# Designing a nanobody against a Streptomyces WXG100 protein

The target is a Streptomyces protein of the WXG100 family of type VII secretion substrates, possibly a single domain of it. The binding site is helical, with a hydrophobic patch ringed by charged and polar residues.

Target sequence: MNGQKSSVASTRSGIAALEQAFSGIMRIRNDVNSTQHTLGSGYQGSDGGGFQKLLTAWDEQVDVILRNLDSMVDTLNQTMAKHNEQQGSTNQDIDSAFSRSEAAFKAITG

Starting nanobody: DVQLQASGGGSVQAGGSLRLSCVASQNIFSIDFLGWYRQVPGSQRERVALITFSGPDYAGSVEGRFTISRDNAKNSIYLQMNNLKPEDSAVYYCRARDDSIYWGQGTQVTVSS

Predicted complex (target, then binder):
Amino acid sequence: MNGQKSSVASTRSGIAALEQAFSGIMRIRNDVNSTQHTLGSGYQGSDGGGFQKLLTAWDEQVDVILRNLDSMVDTLNQTMAKHNEQQGSTNQDIDSAFSRSEAAFKAITG
Amino acid sequence: DVQLQASGGGSVQAGGSLRLSCVASQNIFSIDFLGWYRQVPGSQRERVALITFSGPDYAGSVEGRFTISRDNAKNSIYLQMNNLKPEDSAVYYCRARDDSIYWGQGTQVTVSS
Repeated sequence: MNGQKSSVASTRSGIAALEQAFSGIMRIRNDVNSTQHTLGSGYQGSDGGGFQKLLTAWDEQVDVILRNLDSMVDTLNQTMAKHNEQQGSTNQDIDSAFSRSEAAFKAITG
Repeated sequence: DVQLQASGGGSVQAGGSLRLSCVASQNIFSIDFLGWYRQVPGSQRERVALITFSGPDYAGSVEGRFTISRDNAKNSIYLQMNNLKPEDSAVYYCRARDDSIYWGQGTQVTVSS
């Protein structure tokens, strides 16, 4: 009982944390994209479009993080809904998504 | 509260094409994550195609053969499936995500060899 109940509760808490992370990152993405739209309409700096390229590259990495968070939530929700032997596959999918998200996050923060 | 209605499934010979449609009950203009997923009985559902503001992304198994698109004026997303293979047989679901996740009902795709 304690082991099984603890695992379900930990999984539900993990889902909630991942959803909060998704929403927070999405909010930041929207703020940056709004700024990019404003600058794109009037910005012609001497960098030959380098700033625009940087924002586009940043957005691509953020998209990778969001896609991985979304995938992890989907996997965990499927595990909780099915009540069966997906435990091994779920752990592997989560580990892979974390590794990809960490790489993308490091590329952004540098 | 977004309801999604998927359609366009059916039976087709290998090498054929199908176009899936998914109509939303509300405006999808602001929804960044729109996608198609598929599931074979006994397996986990897999993401087939996703379209975000950064553009489309595809599972490796369908890249070059499937194309996802969106039409905000019609509140619809589409999946054009070309050069279909028997392993593409599955129930296909459309999905939208903002703060919540919304799933369409499945539409069956069956590809005969």

Every verdict on binding is a prediction about the interface, and the structures too are computed rather than measured. Numbering runs sequentially along each chain, not by an antibody scheme. Target residues are labelled as such, and all others are the binder's. Each round mutates the running best.

## Round 1

Q: L50V, D57L and I101Y change residues that graze target R67 (L50, D57) and target E19 (I101). True or false: predicted binding weakens.

A: True, sharply. No reliable binding arrangement emerges, which such light contacts do not explain.

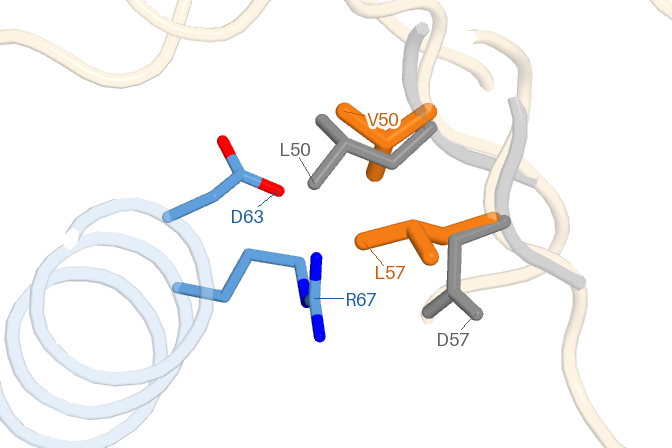
D57L and L50V near target D63 and R67, with old side chains gray, new ones orange and target residues blue. In every panel, a dashed line is a polar contact in that particular model; the discussion ignores those that don't recur across predictions.

## Round 2

Q: F33 in CDR1 rests against target F22, M26, L66, R67 and D70, while L50 and D57 skim target R67. Do F33L, L50K and D57G lose or gain predicted affinity?

A: They lose heavily, leaving no convincing complex. Removing the ring from the hydrophobic patch may contribute.

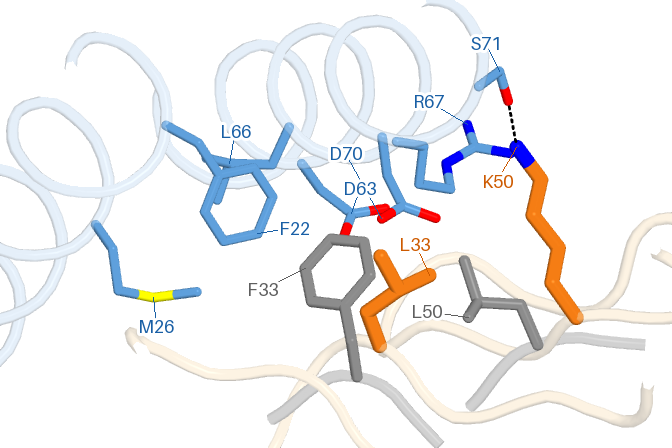
F33L and L50K with target F22, M26, L66, R67 and D70.

## Round 3

Q: L50D, D98E and I101G alter residues that brush target R67, F22 and E19, respectively. What is the expected effect?

A: Much weaker predicted binding, with the binder's placement uncertain. Every variant so far replaces L50, but none isolates it.

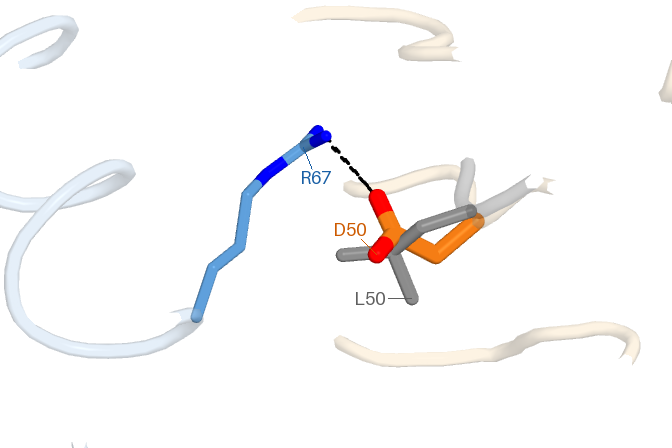
L50D beside target R67.

## Round 4

Q: D32 contacts target M26 and R29, R97 pairs with target E19 and D70, and I101 grazes target E19. True or false: D32I, R97W and I101D weaken predicted binding.

A: True, greatly, and no dependable complex appears. Tryptophan cannot replace arginine's two salt bridges, a plausible cause.

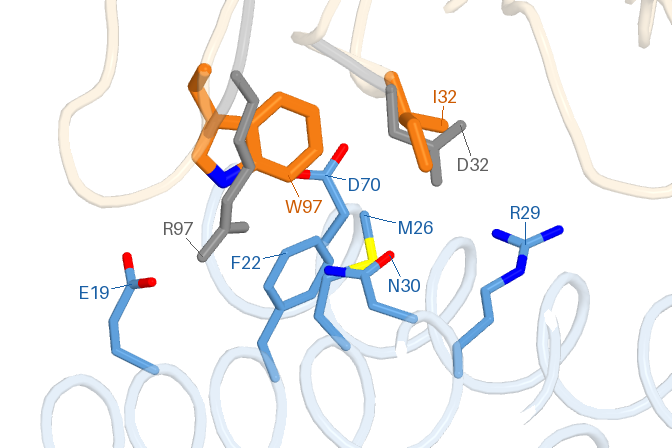
R97W and D32I with target E19, F22, M26, R29 and D70.

## Round 5

Q: F53 in CDR2 has no lasting target contact. Does F53R lose or gain predicted affinity?

A: It gains, becoming the running best. R53 forms a salt bridge with target D59 and leans on target R29, while S54 adds a backbone hydrogen bond to target D63. These apparently outweigh having two arginines close together.

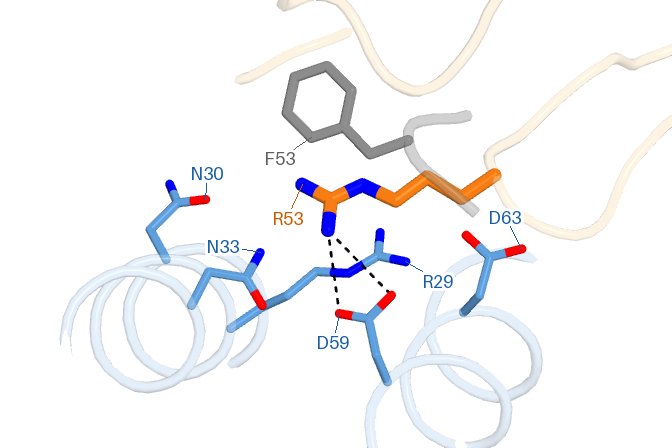
F53R with target R29, D59 and D63.

## Round 6

Q: S54 and G55 hydrogen-bond to target D63 and R67, respectively, and R95 pairs with target D70. What should we expect from S54H, G55N and R95Y?

A: Far weaker predicted binding, without a credible complex. Tyrosine removes a charge partner, and the larger CDR2 residues may crowd the helix.

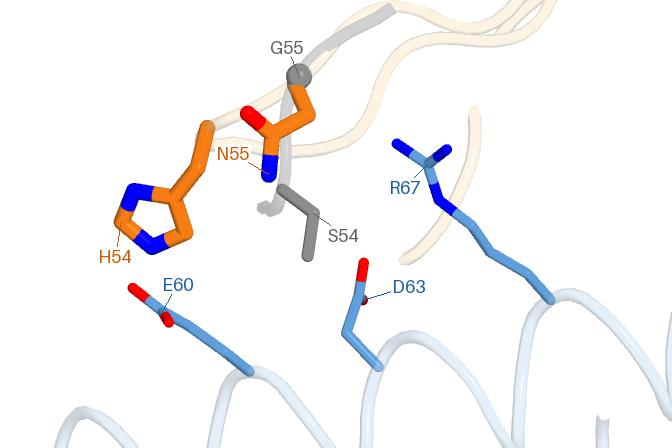
S54H and G55N near target E60, D63 and R67.

## Round 7

Q: I28 and I31 in CDR1 lack stable contacts, while S54 bonds to target D63. True or false: I28L, I31N and S54T weaken predicted binding.

A: False, it strengthens, and all three carry forward. N31 lies against target R29 and hydrogen-bonds to target N30 and N33. T54 keeps a bond to target D63 and reaches target E60 and R67, while L28 stays unengaged. The added polar contacts probably help, though no mutation is isolated.

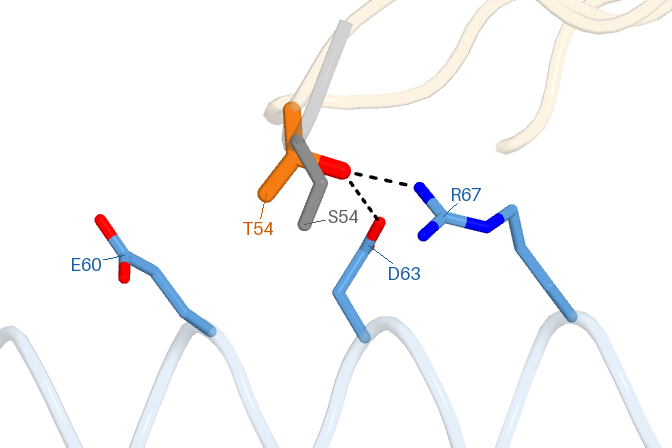
S54T with target E60, D63 and R67.

## Round 8

Q: In CDR3, R97 pairs with target E19 and D70, D98 skims target F22 and M26, and D99 engages target S23 and R27. Do R97K, D98S and D99Q lose or gain predicted affinity?

A: They gain and join the running best. K97 preserves both salt bridges, and S98 touches only lightly. Q99 gives up a salt bridge to target R27 but adds packing on target M26. Neutral side chains may suit the edge of the hydrophobic patch.

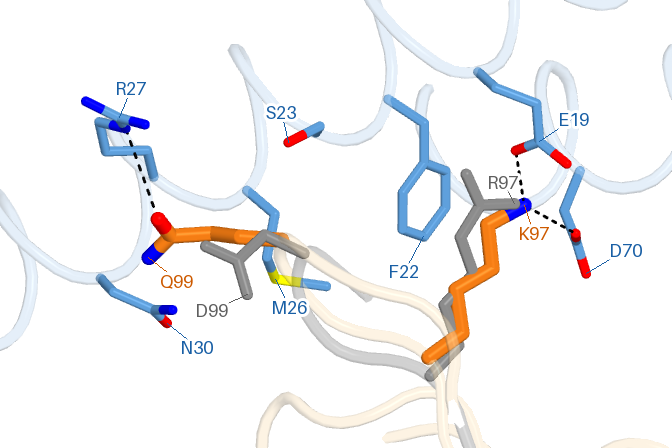
R97K and D99Q with target E19, M26, R27 and D70.

## Round 9

Q: F33 covers the hydrophobic patch, and D57 brushes target R67. What is the expected effect of F33K and D57T?

A: Predicted binding falls steeply, with no trustworthy placement. Burying a charge against target F22, M26 and L66 is probably costly.

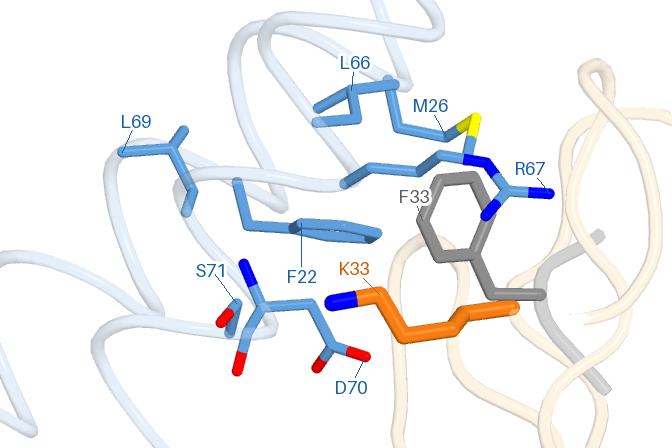
F33K near target F22, M26, L66 and D70.

## Round 10

Q: F33 sits on the patch, T52 hydrogen-bonds to target D63 and R67, and S98 makes glancing contacts. True or false: F33L, T52I and S98A weaken predicted binding.

A: True. L33 retains only target F22 and D70, I52 touches its neighbours without hydrogen bonds, and A98 remains peripheral. Reduced packing and the missing threonine hydroxyl may both matter.

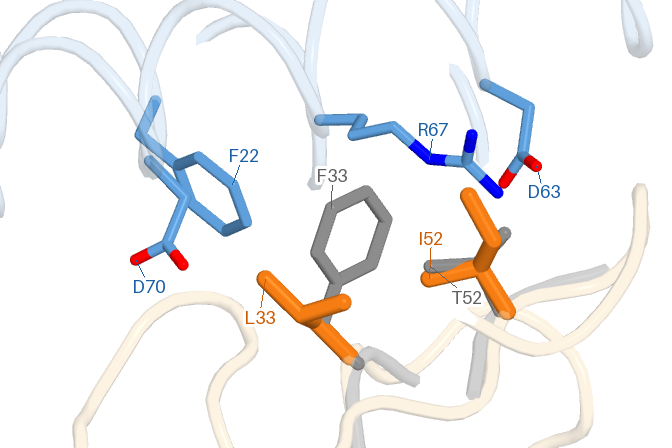
F33L and T52I with target F22, D63, R67 and D70.

## Round 11

Q: F33S and S98V replace the ring on the patch and a serine at its edge. Is predicted affinity lost or gained?

A: Much is lost, and the complex is left uncertain. Serine is probably too small and polar to stand in for phenylalanine.

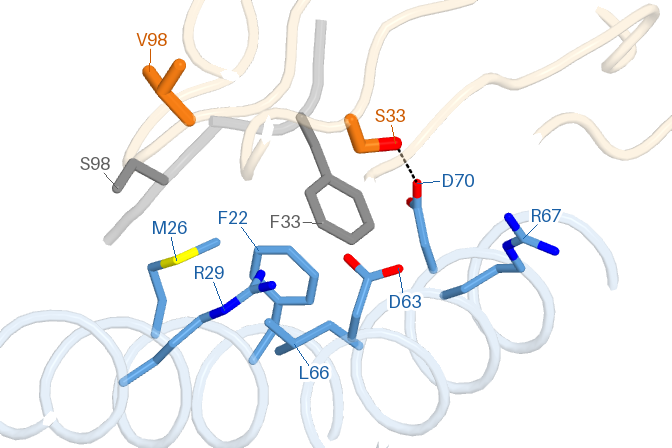
F33S and S98V with target F22, M26 and L66.

## Round 12

Q: F33 covers the patch, P56 grazes target R67, and K97 bridges target E19 and D70. True or false: F33L, P56V and K97Y weaken predicted binding.

A: True, by a wide margin. L33 meets only target F22 and L66, and Y97 keeps target F22 but neither salt bridge. V56 remains marginal, while N31, T52 and G55 lose hydrogen bonds. New polar contacts from R47 and D57 apparently cannot compensate.

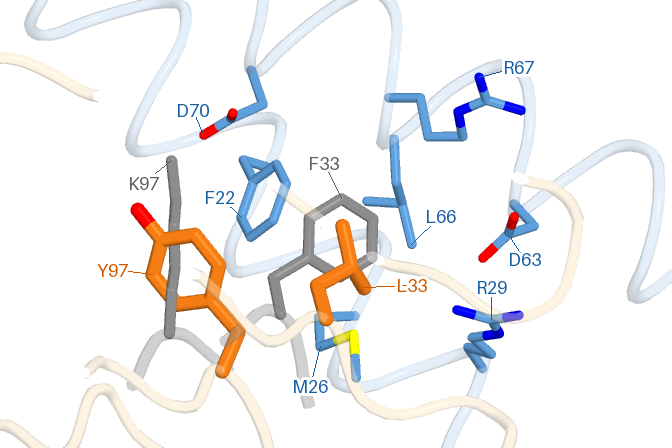
F33L and K97Y with target F22, M26, L66 and D70.

## Round 13

Q: F33 and K97 hold those same contacts, and Q99 touches target S23, M26 and R27. What should we expect from F33R, K97Y and Q99Y?

A: A large drop in predicted binding, with no reliable arrangement. Placing a charge on the patch while removing salt bridges likely compounds the damage.

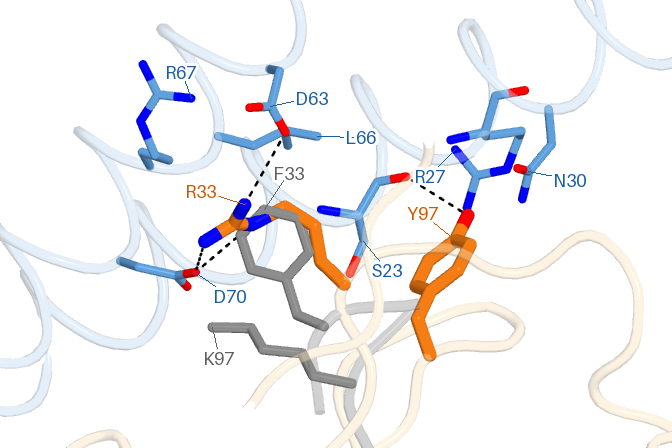
F33R and K97Y with target D63, L66, R67 and D70.

## Round 14

Q: R53 pairs with target D59, Q99 rests on target M26 and R27, and I101 skims target E19. Do R53K, Q99D and I101T lose or gain predicted affinity?

A: Neither to any clear degree, so the running best stands. K53 keeps the salt bridge. D99 loses target M26 but retains target R27 and a backbone bond to target S23, while T101 disengages. These positions seem to tolerate some change.

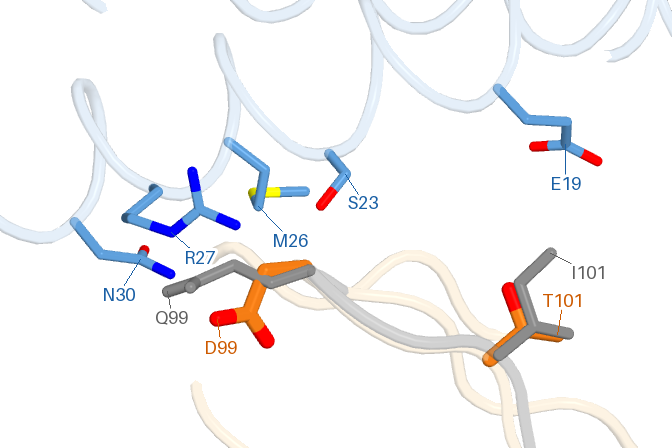
Q99D and I101T with target E19, S23, M26 and R27.

## Round 15

Q: R53 pairs with target D59, and S98 brushes target F22, S23, M26 and N30. What is the expected effect of R53K and S98N?

A: Stronger predicted binding, and both carry forward. K53 keeps arginine's contacts, while N98 settles against target M26 and hydrogen-bonds to target N30. That bond offers a possible reason, though neither mutation is tested alone.

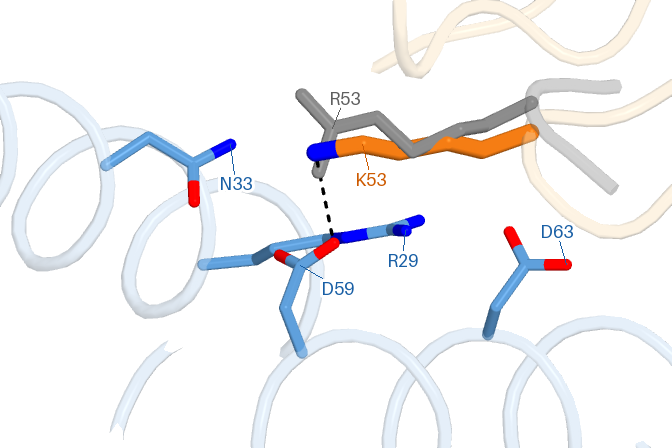
R53K with target R29 and D59.

## Round 16

Q: K97 bridges target E19 and D70 and lies against target F22. True or false: K97G weakens predicted binding.

A: True, severely, and no convincing complex remains. This lone mutation suggests that a long, positive side chain anchors CDR3, although glycine may also loosen the loop.

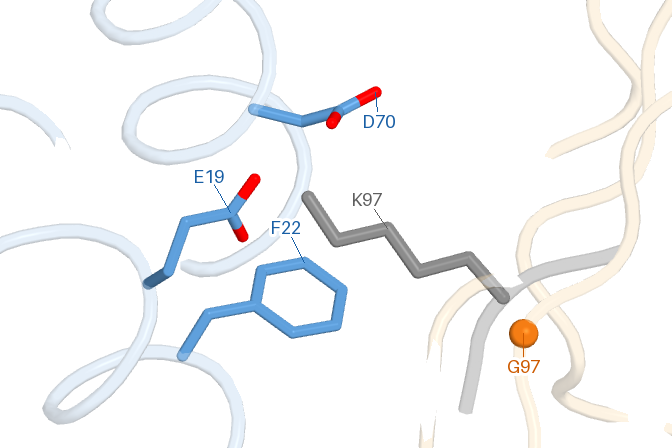
K97G near target E19, F22 and D70.

## Round 17

Q: N98 touches target M26 and hydrogen-bonds to target N30. Does N98L lose or gain predicted affinity?

A: It loses. L98 merely grazes target F22 and M26, and T54 slips off target E60. Leucine is similar in size, so the amide's hydrogen bond probably matters.

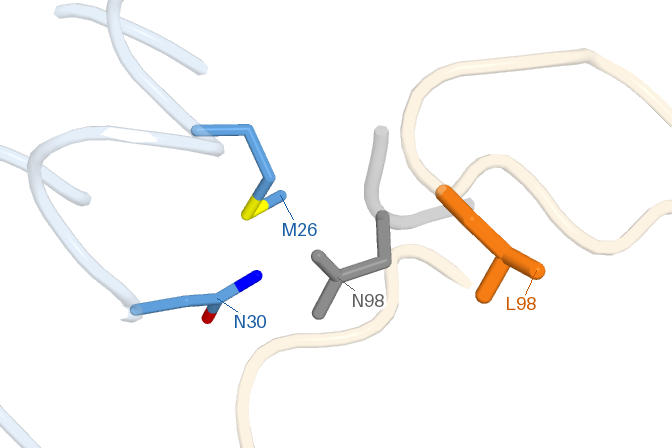
N98L with target M26 and N30.

## Round 18

Q: F33 spans the patch, and T52 bonds to target D63 and R67. What should we expect from F33M and T52L?

A: Weaker predicted binding. M33 reaches only target F22, L66 and D70, and L52 rests on target R67 without hydrogen bonds. R47 also loses its salt bridge to target D70. New contacts elsewhere, including Y37 with target D74, seem insufficient.

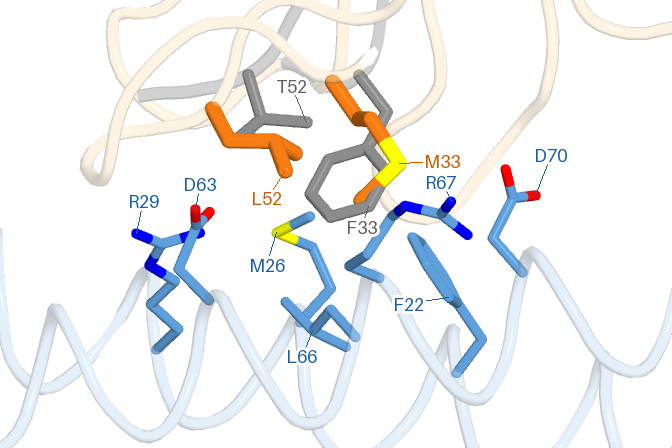
F33M and T52L with target F22, D63, L66, R67 and D70.

## Round 19

Q: N31 leans on target R29 and bonds to target N30, while P56 skims target R67. True or false: N31I and P56I weaken predicted binding.

A: True. I31 makes no lasting contact and I56 stays marginal. Losing the amide is a likely cause, even though D32 gains a salt bridge with target R29.

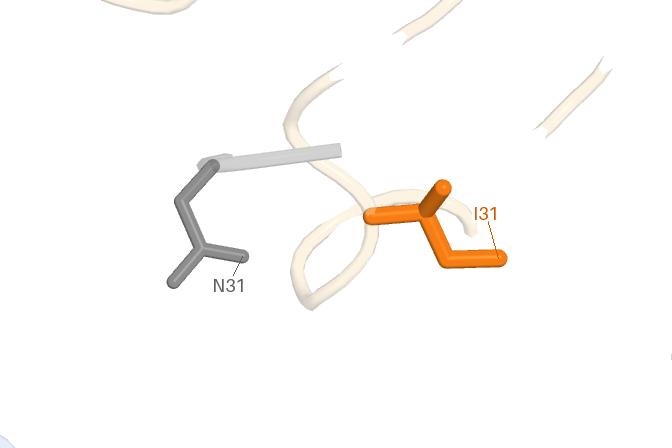
Close-up of N31I in the binder.

## What this target wants

The overall best comes from round 15 and is predicted to bind far better than the start. Its net mutations are I28L, I31N, F53K, S54T, R97K, D98N and D99Q.

Final nanobody: DVQLQASGGGSVQAGGSLRLSCVASQNLFSNDFLGWYRQVPGSQRERVALITKTGPDYAGSVEGRFTISRDNAKNSIYLQMNNLKPEDSAVYYCRAKNQSIYWGQGTQVTVSS

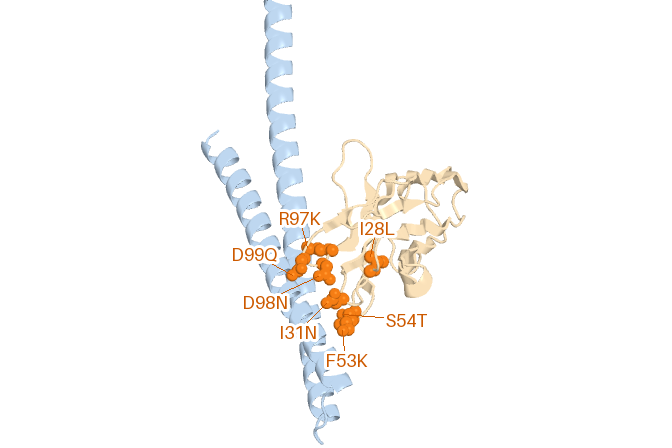
The final complex, with the target pale blue, the binder pale orange and side chains that differ from the start as orange spheres.

The predictions favor an aromatic F33 over target F22, M26 and L66, surrounded by positive side chains. K97 reaches target E19 and D70, R47 and R95 also pair with target D70, and lysine or arginine at 53 meets target D59.

They also favor compact polar residues at the edges: threonines at 52 and 54 for target D63, and asparagines at 31 and 98 for target N30. G55 and Q99 add backbone bonds to target R67 and S23.

The predictions argue against removing the charge at 97 or making 98 hydrophobic. Replacing F33 or L50, or making 31 or 52 hydrophobic, also looks unfavorable, though that evidence comes only from combined mutations.